Scientist: The target is the biliverdin-producing heme oxygenase of Virgisporangium aliadipatigenens: MTGDGTVAGDPVPAFSAILREQTRSEHRHAETTPYADALARGQVDRAGFAMLVRQHHAIYEALESASDALRDDAVAGPFVIDELRRLPALVVDLHAAHGADWATLPVLPATAEYVAAIEATVEAPHRFIAHHYVRYLGDLSGGQIVMRMLERAGLGGAASFYVFDGIPHKPHFKARYRGLLDEAPLSDAQRAEVIGEARAAFRHNSAVFHDLGGFIPQAA

The starting design is a 65-residue minibinder: SDEDEIEFIAELFGNPDLISSLSGETLVKILRNVFKFSDDQIEKLIKKVEDEDLREEMLDYLREN

The two are predicted to dock like this:
Amino acid sequence: MTGDGTVAGDPVPAFSAILREQTRSEHRHAETTPYADALARGQVDRAGFAMLVRQHHAIYEALESASDALRDDAVAGPFVIDELRRLPALVVDLHAAHGADWATLPVLPATAEYVAAIEATVEAPHRFIAHHYVRYLGDLSGGQIVMRMLERAGLGGAASFYVFDGIPHKPHFKARYRGLLDEAPLSDAQRAEVIGEARAAFRHNSAVFHDLGGFIPQAA
Amino acid sequence: SDEDEIEFIAELFGNPDLISSLSGETLVKILRNVFKFSDDQIEKLIKKVEDEDLREEMLDYLREN
Repeated sequence: MTGDGTVAGDPVPAFSAILREQTRSEHRHAETTPYADALARGQVDRAGFAMLVRQHHAIYEALESASDALRDDAVAGPFVIDELRRLPALVVDLHAAHGADWATLPVLPATAEYVAAIEATVEAPHRFIAHHYVRYLGDLSGGQIVMRMLERAGLGGAASFYVFDGIPHKPHFKARYRGLLDEAPLSDAQRAEVIGEARAAFRHNSAVFHDLGGFIPQAA
Repeated sequence: SDEDEIEFIAELFGNPDLISSLSGETLVKILRNVFKFSDDQIEKLIKKVEDEDLREEMLDYLREN
């Protein structure tokens, strides 16, 4: 009898199901930050949104650089999916939200820590899977309602990085992605490390949202 | 149109893979504050949510707030 919620005779849950379940609380923690709460109340302006997009650009720059380095890796390579790439959309969004000098917008301290964690995965390809899962599936899943929210705030033209044009049927893609997780050639120890790294990635995300709190619009 | 928006949201709620990253509280806040749906409209949308735990979380928040 295990302590993981299974009972005698039940099939062992797939790794993708374990990963989702064991990261749920960390995944939701960002929602409790002041910036995320302000977004959910429609309290977003162009300047604050430009800062959010700037942080995403730094994070995806690191993730997509790691993707390039790991494209031929036996463990990480299957996760390098060109249709997921966000950098071109993020540059368009930064021009729309800020302008040509968007690169002068600061990378916040929590973002720099998250970037460093992603960069370290080039030397640990199974841990790359964790950051890939957290960023891409998080933005793919949550982005549809967030995009509609931003359109109503007049920011839809600066939020194209949530759209994922290259993925026309998102539920089918997510089913395929769960298959990649479930079939990844990972030892039990490596699976535990992926789960731990995904928890850390969600905590990094929450810390970025906490740093963004200084950019919530003030009442005039 | 509002009718198109409600249909879009109903489709999302019927597919747990598309909304599982957000808490019930966050979803209700967005529907009420950004989309400006009435509590009656929100309750109808909640009925489309197939995830029982998420559905109850949303109802609890709506009734308490």

Where do they meet?

Colleague: On a mostly helical surface of the target. Its Ile145 and Met149 offer nonpolar side chains, with Glu31, Asp37, Arg148, Arg152, Lys174 and Arg178 supplying charge. The binder approaches mainly through its first two helices and the loop between them. All structures and binding effects here are computed, not measured in a laboratory.

Scientist: Does changing the binder's aspartate 17 to glutamate make the association less stable?

Colleague: No, it is predicted to become more stable. This loop residue keeps its backbone hydrogen bond to the target's Lys174 and its salt bridge with Arg178. Glutamate adds a salt bridge with Lys174 and rests against Pro171, probably thanks to its longer reach. It carries forward.

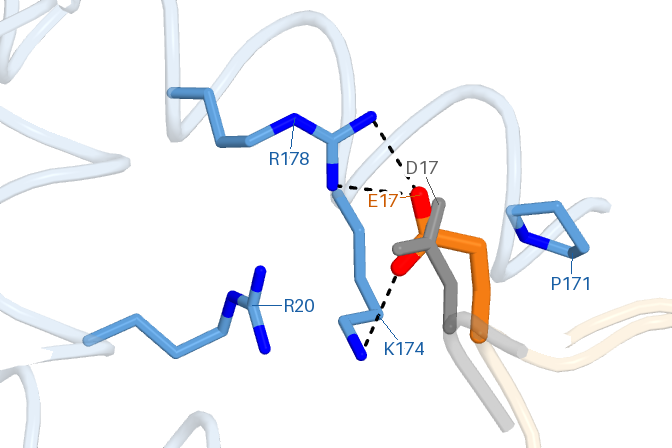
Aspartate 17 to glutamate near Pro171, Lys174 and Arg178, with the old side chain gray, the new one orange and target residues blue. Throughout, dashed lines are the polar contacts of just the one model drawn; the description keeps to bonds found in a majority of the models.

Scientist: How would you describe the impact of glutamate 17 to glycine with leucine 18 to tyrosine?

Colleague: Negative for binding, the prediction says. Glycine gives up the salt bridges with the target's Lys174 and Arg178. Leu18 lies against the target's Lys170 and Pro171, whereas tyrosine only grazes Ile145 and Lys174. Either loss could loosen the loop, so we keep Glu17 and Leu18.

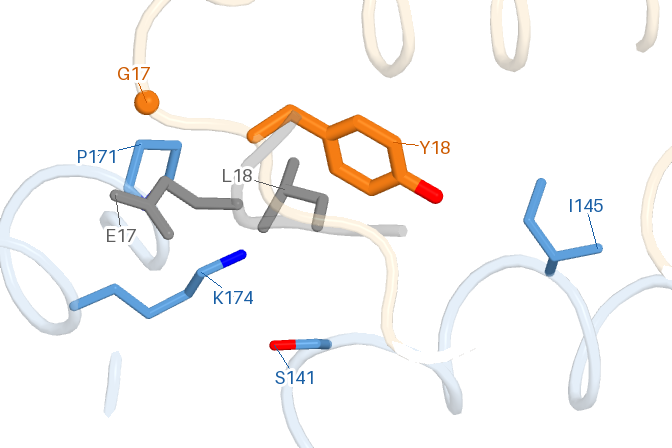
Glutamate 17 to glycine and leucine 18 to tyrosine near the target's Pro171 and Lys174, with the old binder laid onto the new pose.

Scientist: Evaluate the effect on affinity of leucine 18 to alanine, leucine 22 to threonine and valine 34 to alanine.

Colleague: Predicted affinity falls sharply, and the binder's placement becomes uncertain. Beforehand, Leu18 meets the target's Lys170 and Pro171, Leu22 in the loop hardly reaches the target, and Val34 in helix 2 contacts Met149 and Arg152. All the replacements remove nonpolar surface, but their effects cannot be separated.

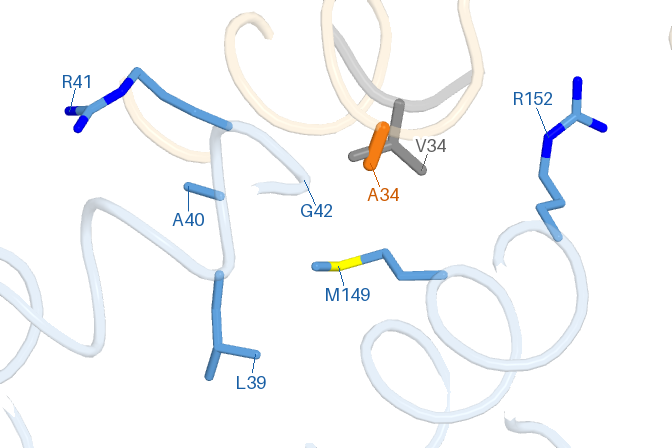
Valine 34 to alanine beside the target's Ala40, Met149 and Arg152.

Scientist: Do lysine 29 to phenylalanine and leucine 31 to phenylalanine weaken the association?

Colleague: Yes, greatly, in the prediction, and no dependable arrangement emerges. Both sit in helix 2. Phenylalanine cannot keep Lys29's salt bridge with the target's Asp37. The binder's Leu31 has no lasting target contact, so a ring there might instead disturb the binder's own packing.

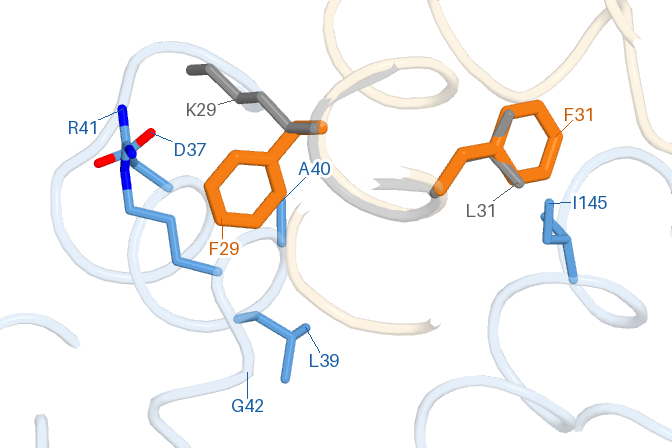
Lysine 29 and leucine 31 to phenylalanine near the target's Asp37, Ala40 and Arg41, with the variant laid onto the earlier pose.

Scientist: What is the impact of serine 20 to aspartate with glutamate 57 to threonine?

Colleague: Positive, most likely. The loop serine hydrogen-bonds to the target's Lys174; aspartate forms salt bridges with the target's Arg20 and Lys174 and a hydrogen bond to Ser141. In helix 4, threonine gives up a salt bridge with Arg28, while the binder's Glu17 loses its Lys174 bridge and Pro171 contact. An acid between basic residues plausibly outweighs those losses, though neither replacement appears alone. Both join the best design so far.

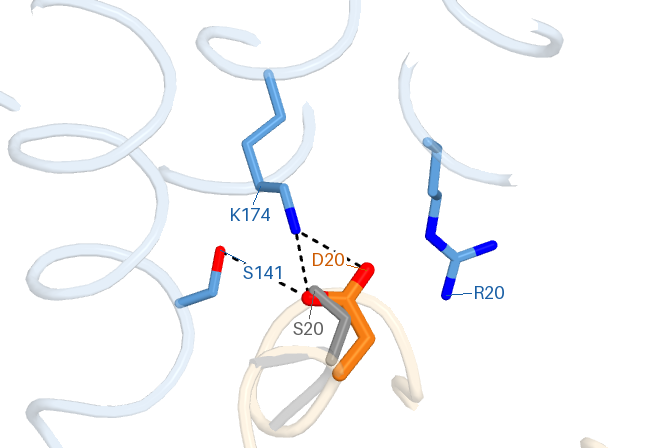
Serine 20 to aspartate among the target's Arg20, Ser141 and Lys174.

Scientist: And the effect on affinity of leucine 12 to alanine with isoleucine 30 to alanine?

Colleague: Computed affinity decreases. In helix 1, position 12 keeps the target's Ile145 but loses Gln144. In helix 2, position 30 keeps Met149 but loses Ala40. The binder's Leu27 also leaves Ile145, and the loop's contacts rearrange. The shorter side chains probably cover this nonpolar patch less well, so the originals stay.

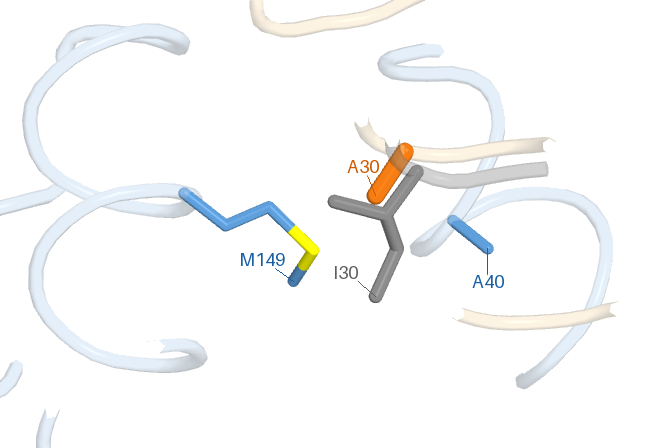
Isoleucine 30 to alanine next to the target's Ala40 and Met149.

Scientist: Does serine 21 to glycine destabilize the complex?

Colleague: No, predicted stability is about the same. This loop serine hydrogen-bonds to the target's His27 and the backbone of Gly138 and Gly142, while glycine merely brushes the surface. Elsewhere, the binder's Phe13 reaches Ile145 and Glu17 regains its Lys174 bridge, which may compensate. Serine stays.

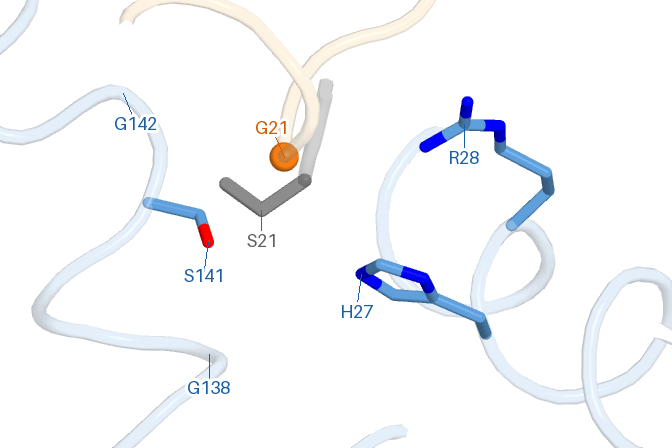
Serine 21 to glycine near the target's His27, Gly138, Ser141 and Gly142.

Scientist: How would you describe leucine 22 to glutamine with leucine 27 to phenylalanine?

Colleague: Strongly negative for predicted binding. Glutamine settles against the target's His27, and phenylalanine touches Ile145 as leucine does. The binder's Ile19 and Ser21 lose contacts with Ser141, but that hardly explains so large a drop. Perhaps the leucines help shape the loop and helix 2.

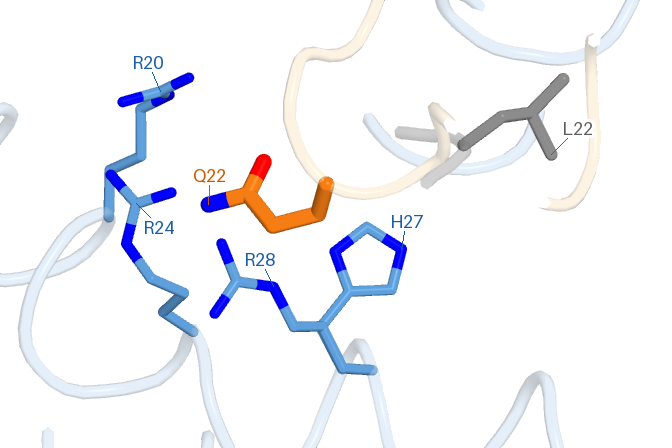
Leucine 22 to glutamine near the target's Arg24, His27 and Arg28, with the old binder laid onto the new pose.

Scientist: Evaluate threonine 26 to glutamine, isoleucine 30 to glutamine and phenylalanine 35 to leucine.

Colleague: Expected affinity drops steeply, with no trustworthy placement of the binder. These helix 2 residues normally face the target: Thr26 hydrogen-bonds to Glu31, Ile30 lies on Ala40 and Met149, and Phe35 on Arg148, Met149 and Arg152. A polar amide at position 30 may suit that surface poorly, but any of the replacements could contribute.

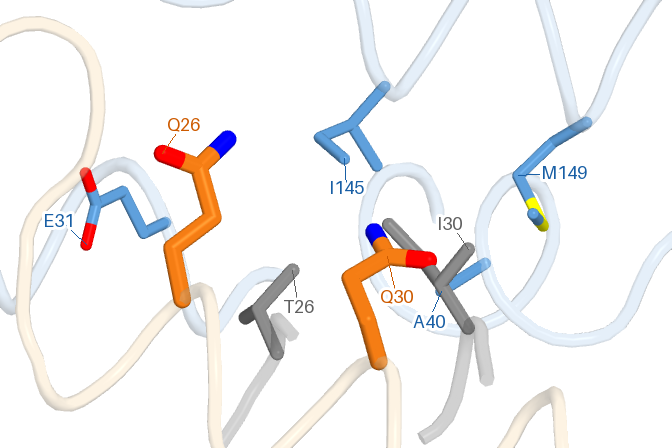
Threonine 26 and isoleucine 30 to glutamine near the target's Glu31, Ala40, Ile145 and Met149.

Scientist: Does lysine 29 to asparagine make the association less stable?

Colleague: No, modelled stability hardly changes. Asparagine loses the salt bridge with the target's Asp37 and the packing against Ala40, but also removes a positive charge near Arg41. These effects may cancel, which suggests that losing this bridge does not alone explain the double phenylalanine variant. Lysine stays.

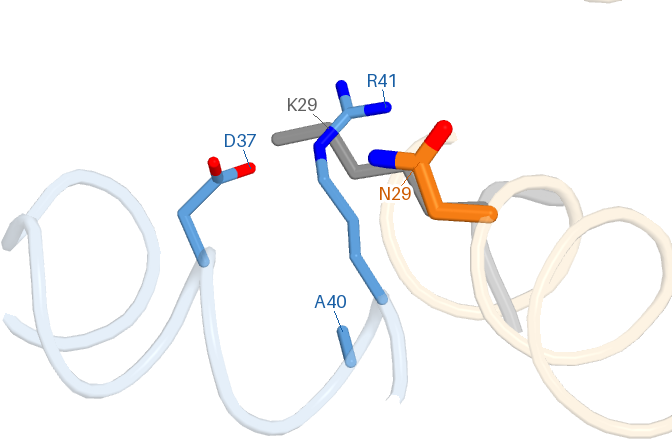
Lysine 29 to asparagine beside the target's Asp37, Ala40 and Arg41.

Scientist: What is the impact of glutamate 5 to aspartate, serine 21 to threonine and phenylalanine 35 to lysine?

Colleague: Very negative, most likely, and the binding geometry is unresolved. Glu5 in helix 1 pairs with the target's Arg148 and Arg152, which aspartate might not reach. Threonine could crowd Ser21's place against Gly138 and Ser141. Lysine would put positive charge where Phe35 lies on those same arginines. Each is only a possible cause.

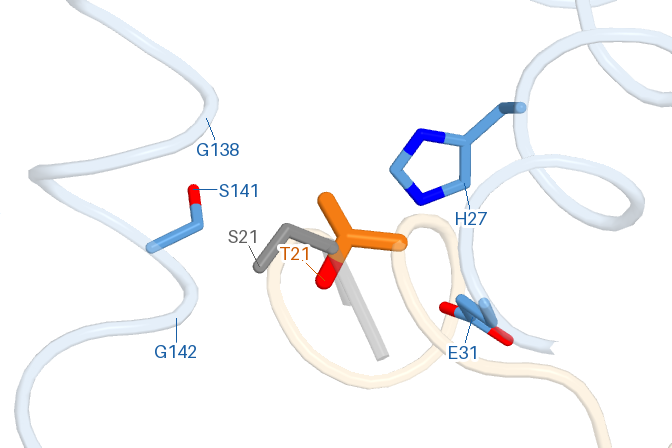
Serine 21 to threonine near the target's His27, Gly138, Ser141 and Gly142.

Scientist: How does affinity respond to phenylalanine 8 to methionine with leucine 27 to glutamine?

Colleague: It is predicted to fall a long way, leaving no reliable pose. Phe8 in helix 1 lies along the target's Arg148, and Leu27 against Ile145. Losing the ring or making position 27 polar could each hurt. Both variants altering Leu27 fare badly, though neither isolates it.

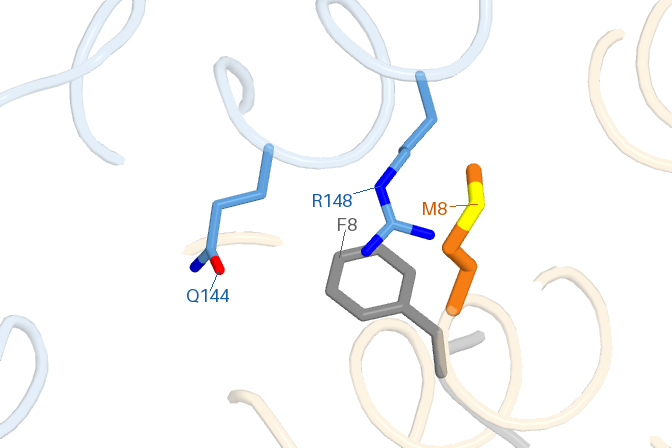
Phenylalanine 8 to methionine near the target's Gln144 and Arg148, with the variant laid onto the earlier pose.

Scientist: Does phenylalanine 35 to methionine weaken the association?

Colleague: No, computed stability is much the same. Methionine loses the target's Met149 but still lies against Arg148 and Arg152, adding a backbone hydrogen bond to the latter. The binder's Glu5 and Val34 lose contacts with Arg152, while Phe13 gains Ile145. A long nonpolar side chain apparently serves without being aromatic. Phenylalanine stays.

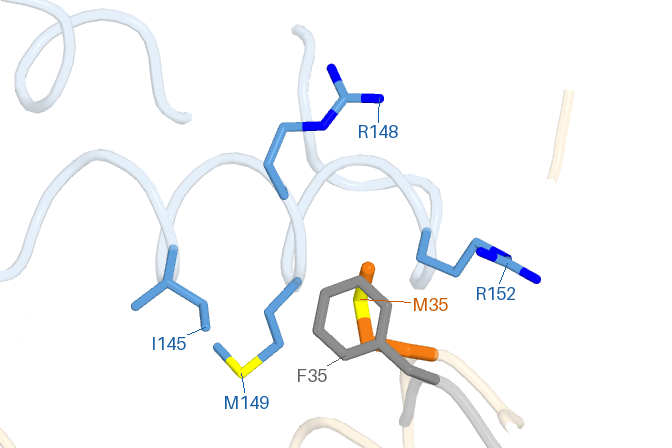
Phenylalanine 35 to methionine among the target's Ile145, Arg148, Met149 and Arg152.

Scientist: How would you describe isoleucine 19 to valine, asparagine 33 to histidine and valine 34 to serine?

Colleague: Positive for predicted binding. In the loop, position 19 loses its backbone hydrogen bond with the target's Ser141. In helix 2, histidine keeps asparagine's packing against Arg41 and adds a hydrogen bond to it. Serine retains the Met149 contact and the backbone bond to Arg152, and its hydroxyl can now bond to the backbone of Ala40 and Gly42. The binder's Ile9 and Ile30 also reach Ile145. The new polar bonds may explain the gain, but the credit belongs to the set, which carries forward.

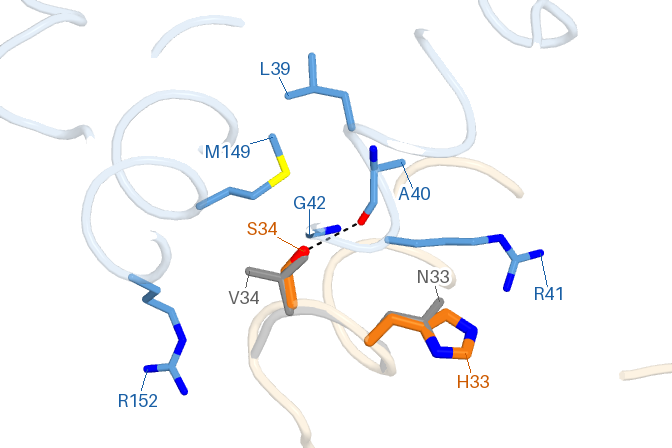
Valine 34 to serine and asparagine 33 to histidine near the target's Ala40, Arg41, Gly42 and Met149.

Scientist: Evaluate the effect of valine 49 to alanine on affinity.

Colleague: No discernible effect is predicted. Neither side chain at this loop position makes lasting contact with the target, so valine stays.

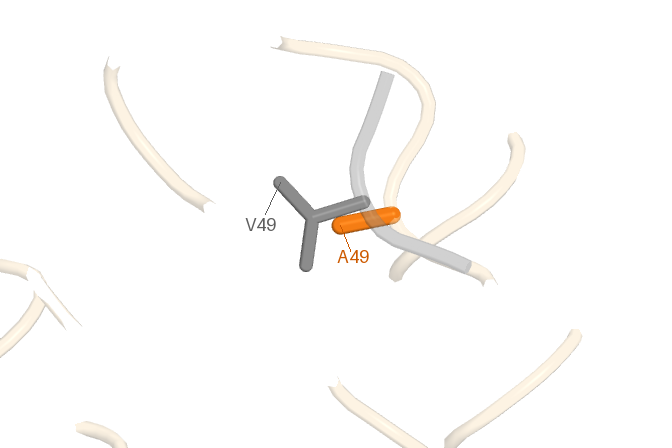
Valine 49 to alanine, with no target residue close enough to be drawn.

Scientist: Which design is best overall?

Colleague: The one carrying Glu17, Val19, Asp20, His33, Ser34 and Thr57. It is predicted to bind far better than the start, with a confidently modelled interface: SDEDEIEFIAELFGNPELVDSLSGETLVKILRHSFKFSDDQIEKLIKKVEDEDLRETMLDYLREN

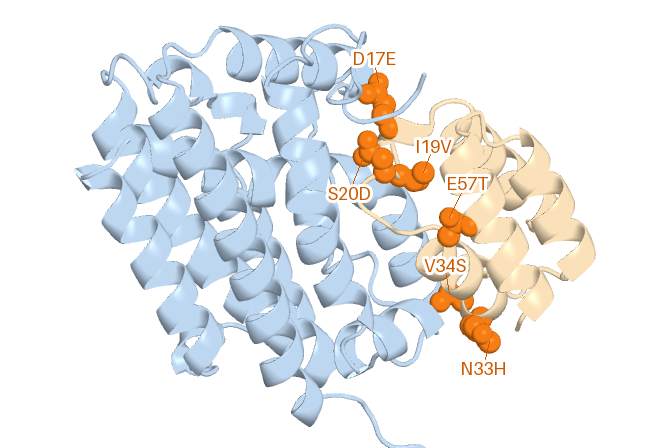
The whole final complex, with the target pale blue, the binder pale orange and side chains that differ from the start as orange spheres.

Scientist: So what does this target want from a binder?

Colleague: The predictions favor nonpolar cover over the target's Ile145 and Met149, supplied by the binder's Ile9, Leu12, Leu27, Ile30 and Phe35, with Phe8 along Arg148. Methionine also serves at position 35.

Around that center, they favor acids facing the target's basic residues: Glu5 toward Arg148 and Arg152, Glu17 toward Arg178, and Asp20 toward Lys174. The binder's Leu18 rests on Pro171, and its Ser23 and Thr26 hydrogen-bond to the target's Glu31. His33 and Ser34 add polar bonds along the target's Ala40 to Gly42. The binder's positions 21, 29 and 49 each tolerate a smaller residue.

The predictions discourage shrinking Leu12 and Ile30 together, stripping the loop of Glu17 and Leu18, replacing the binder's Leu22, Leu27 or Leu31, and putting polar or positive side chains at positions 30 and 35. Those warnings come from combined replacements, so they are less certain for any single position.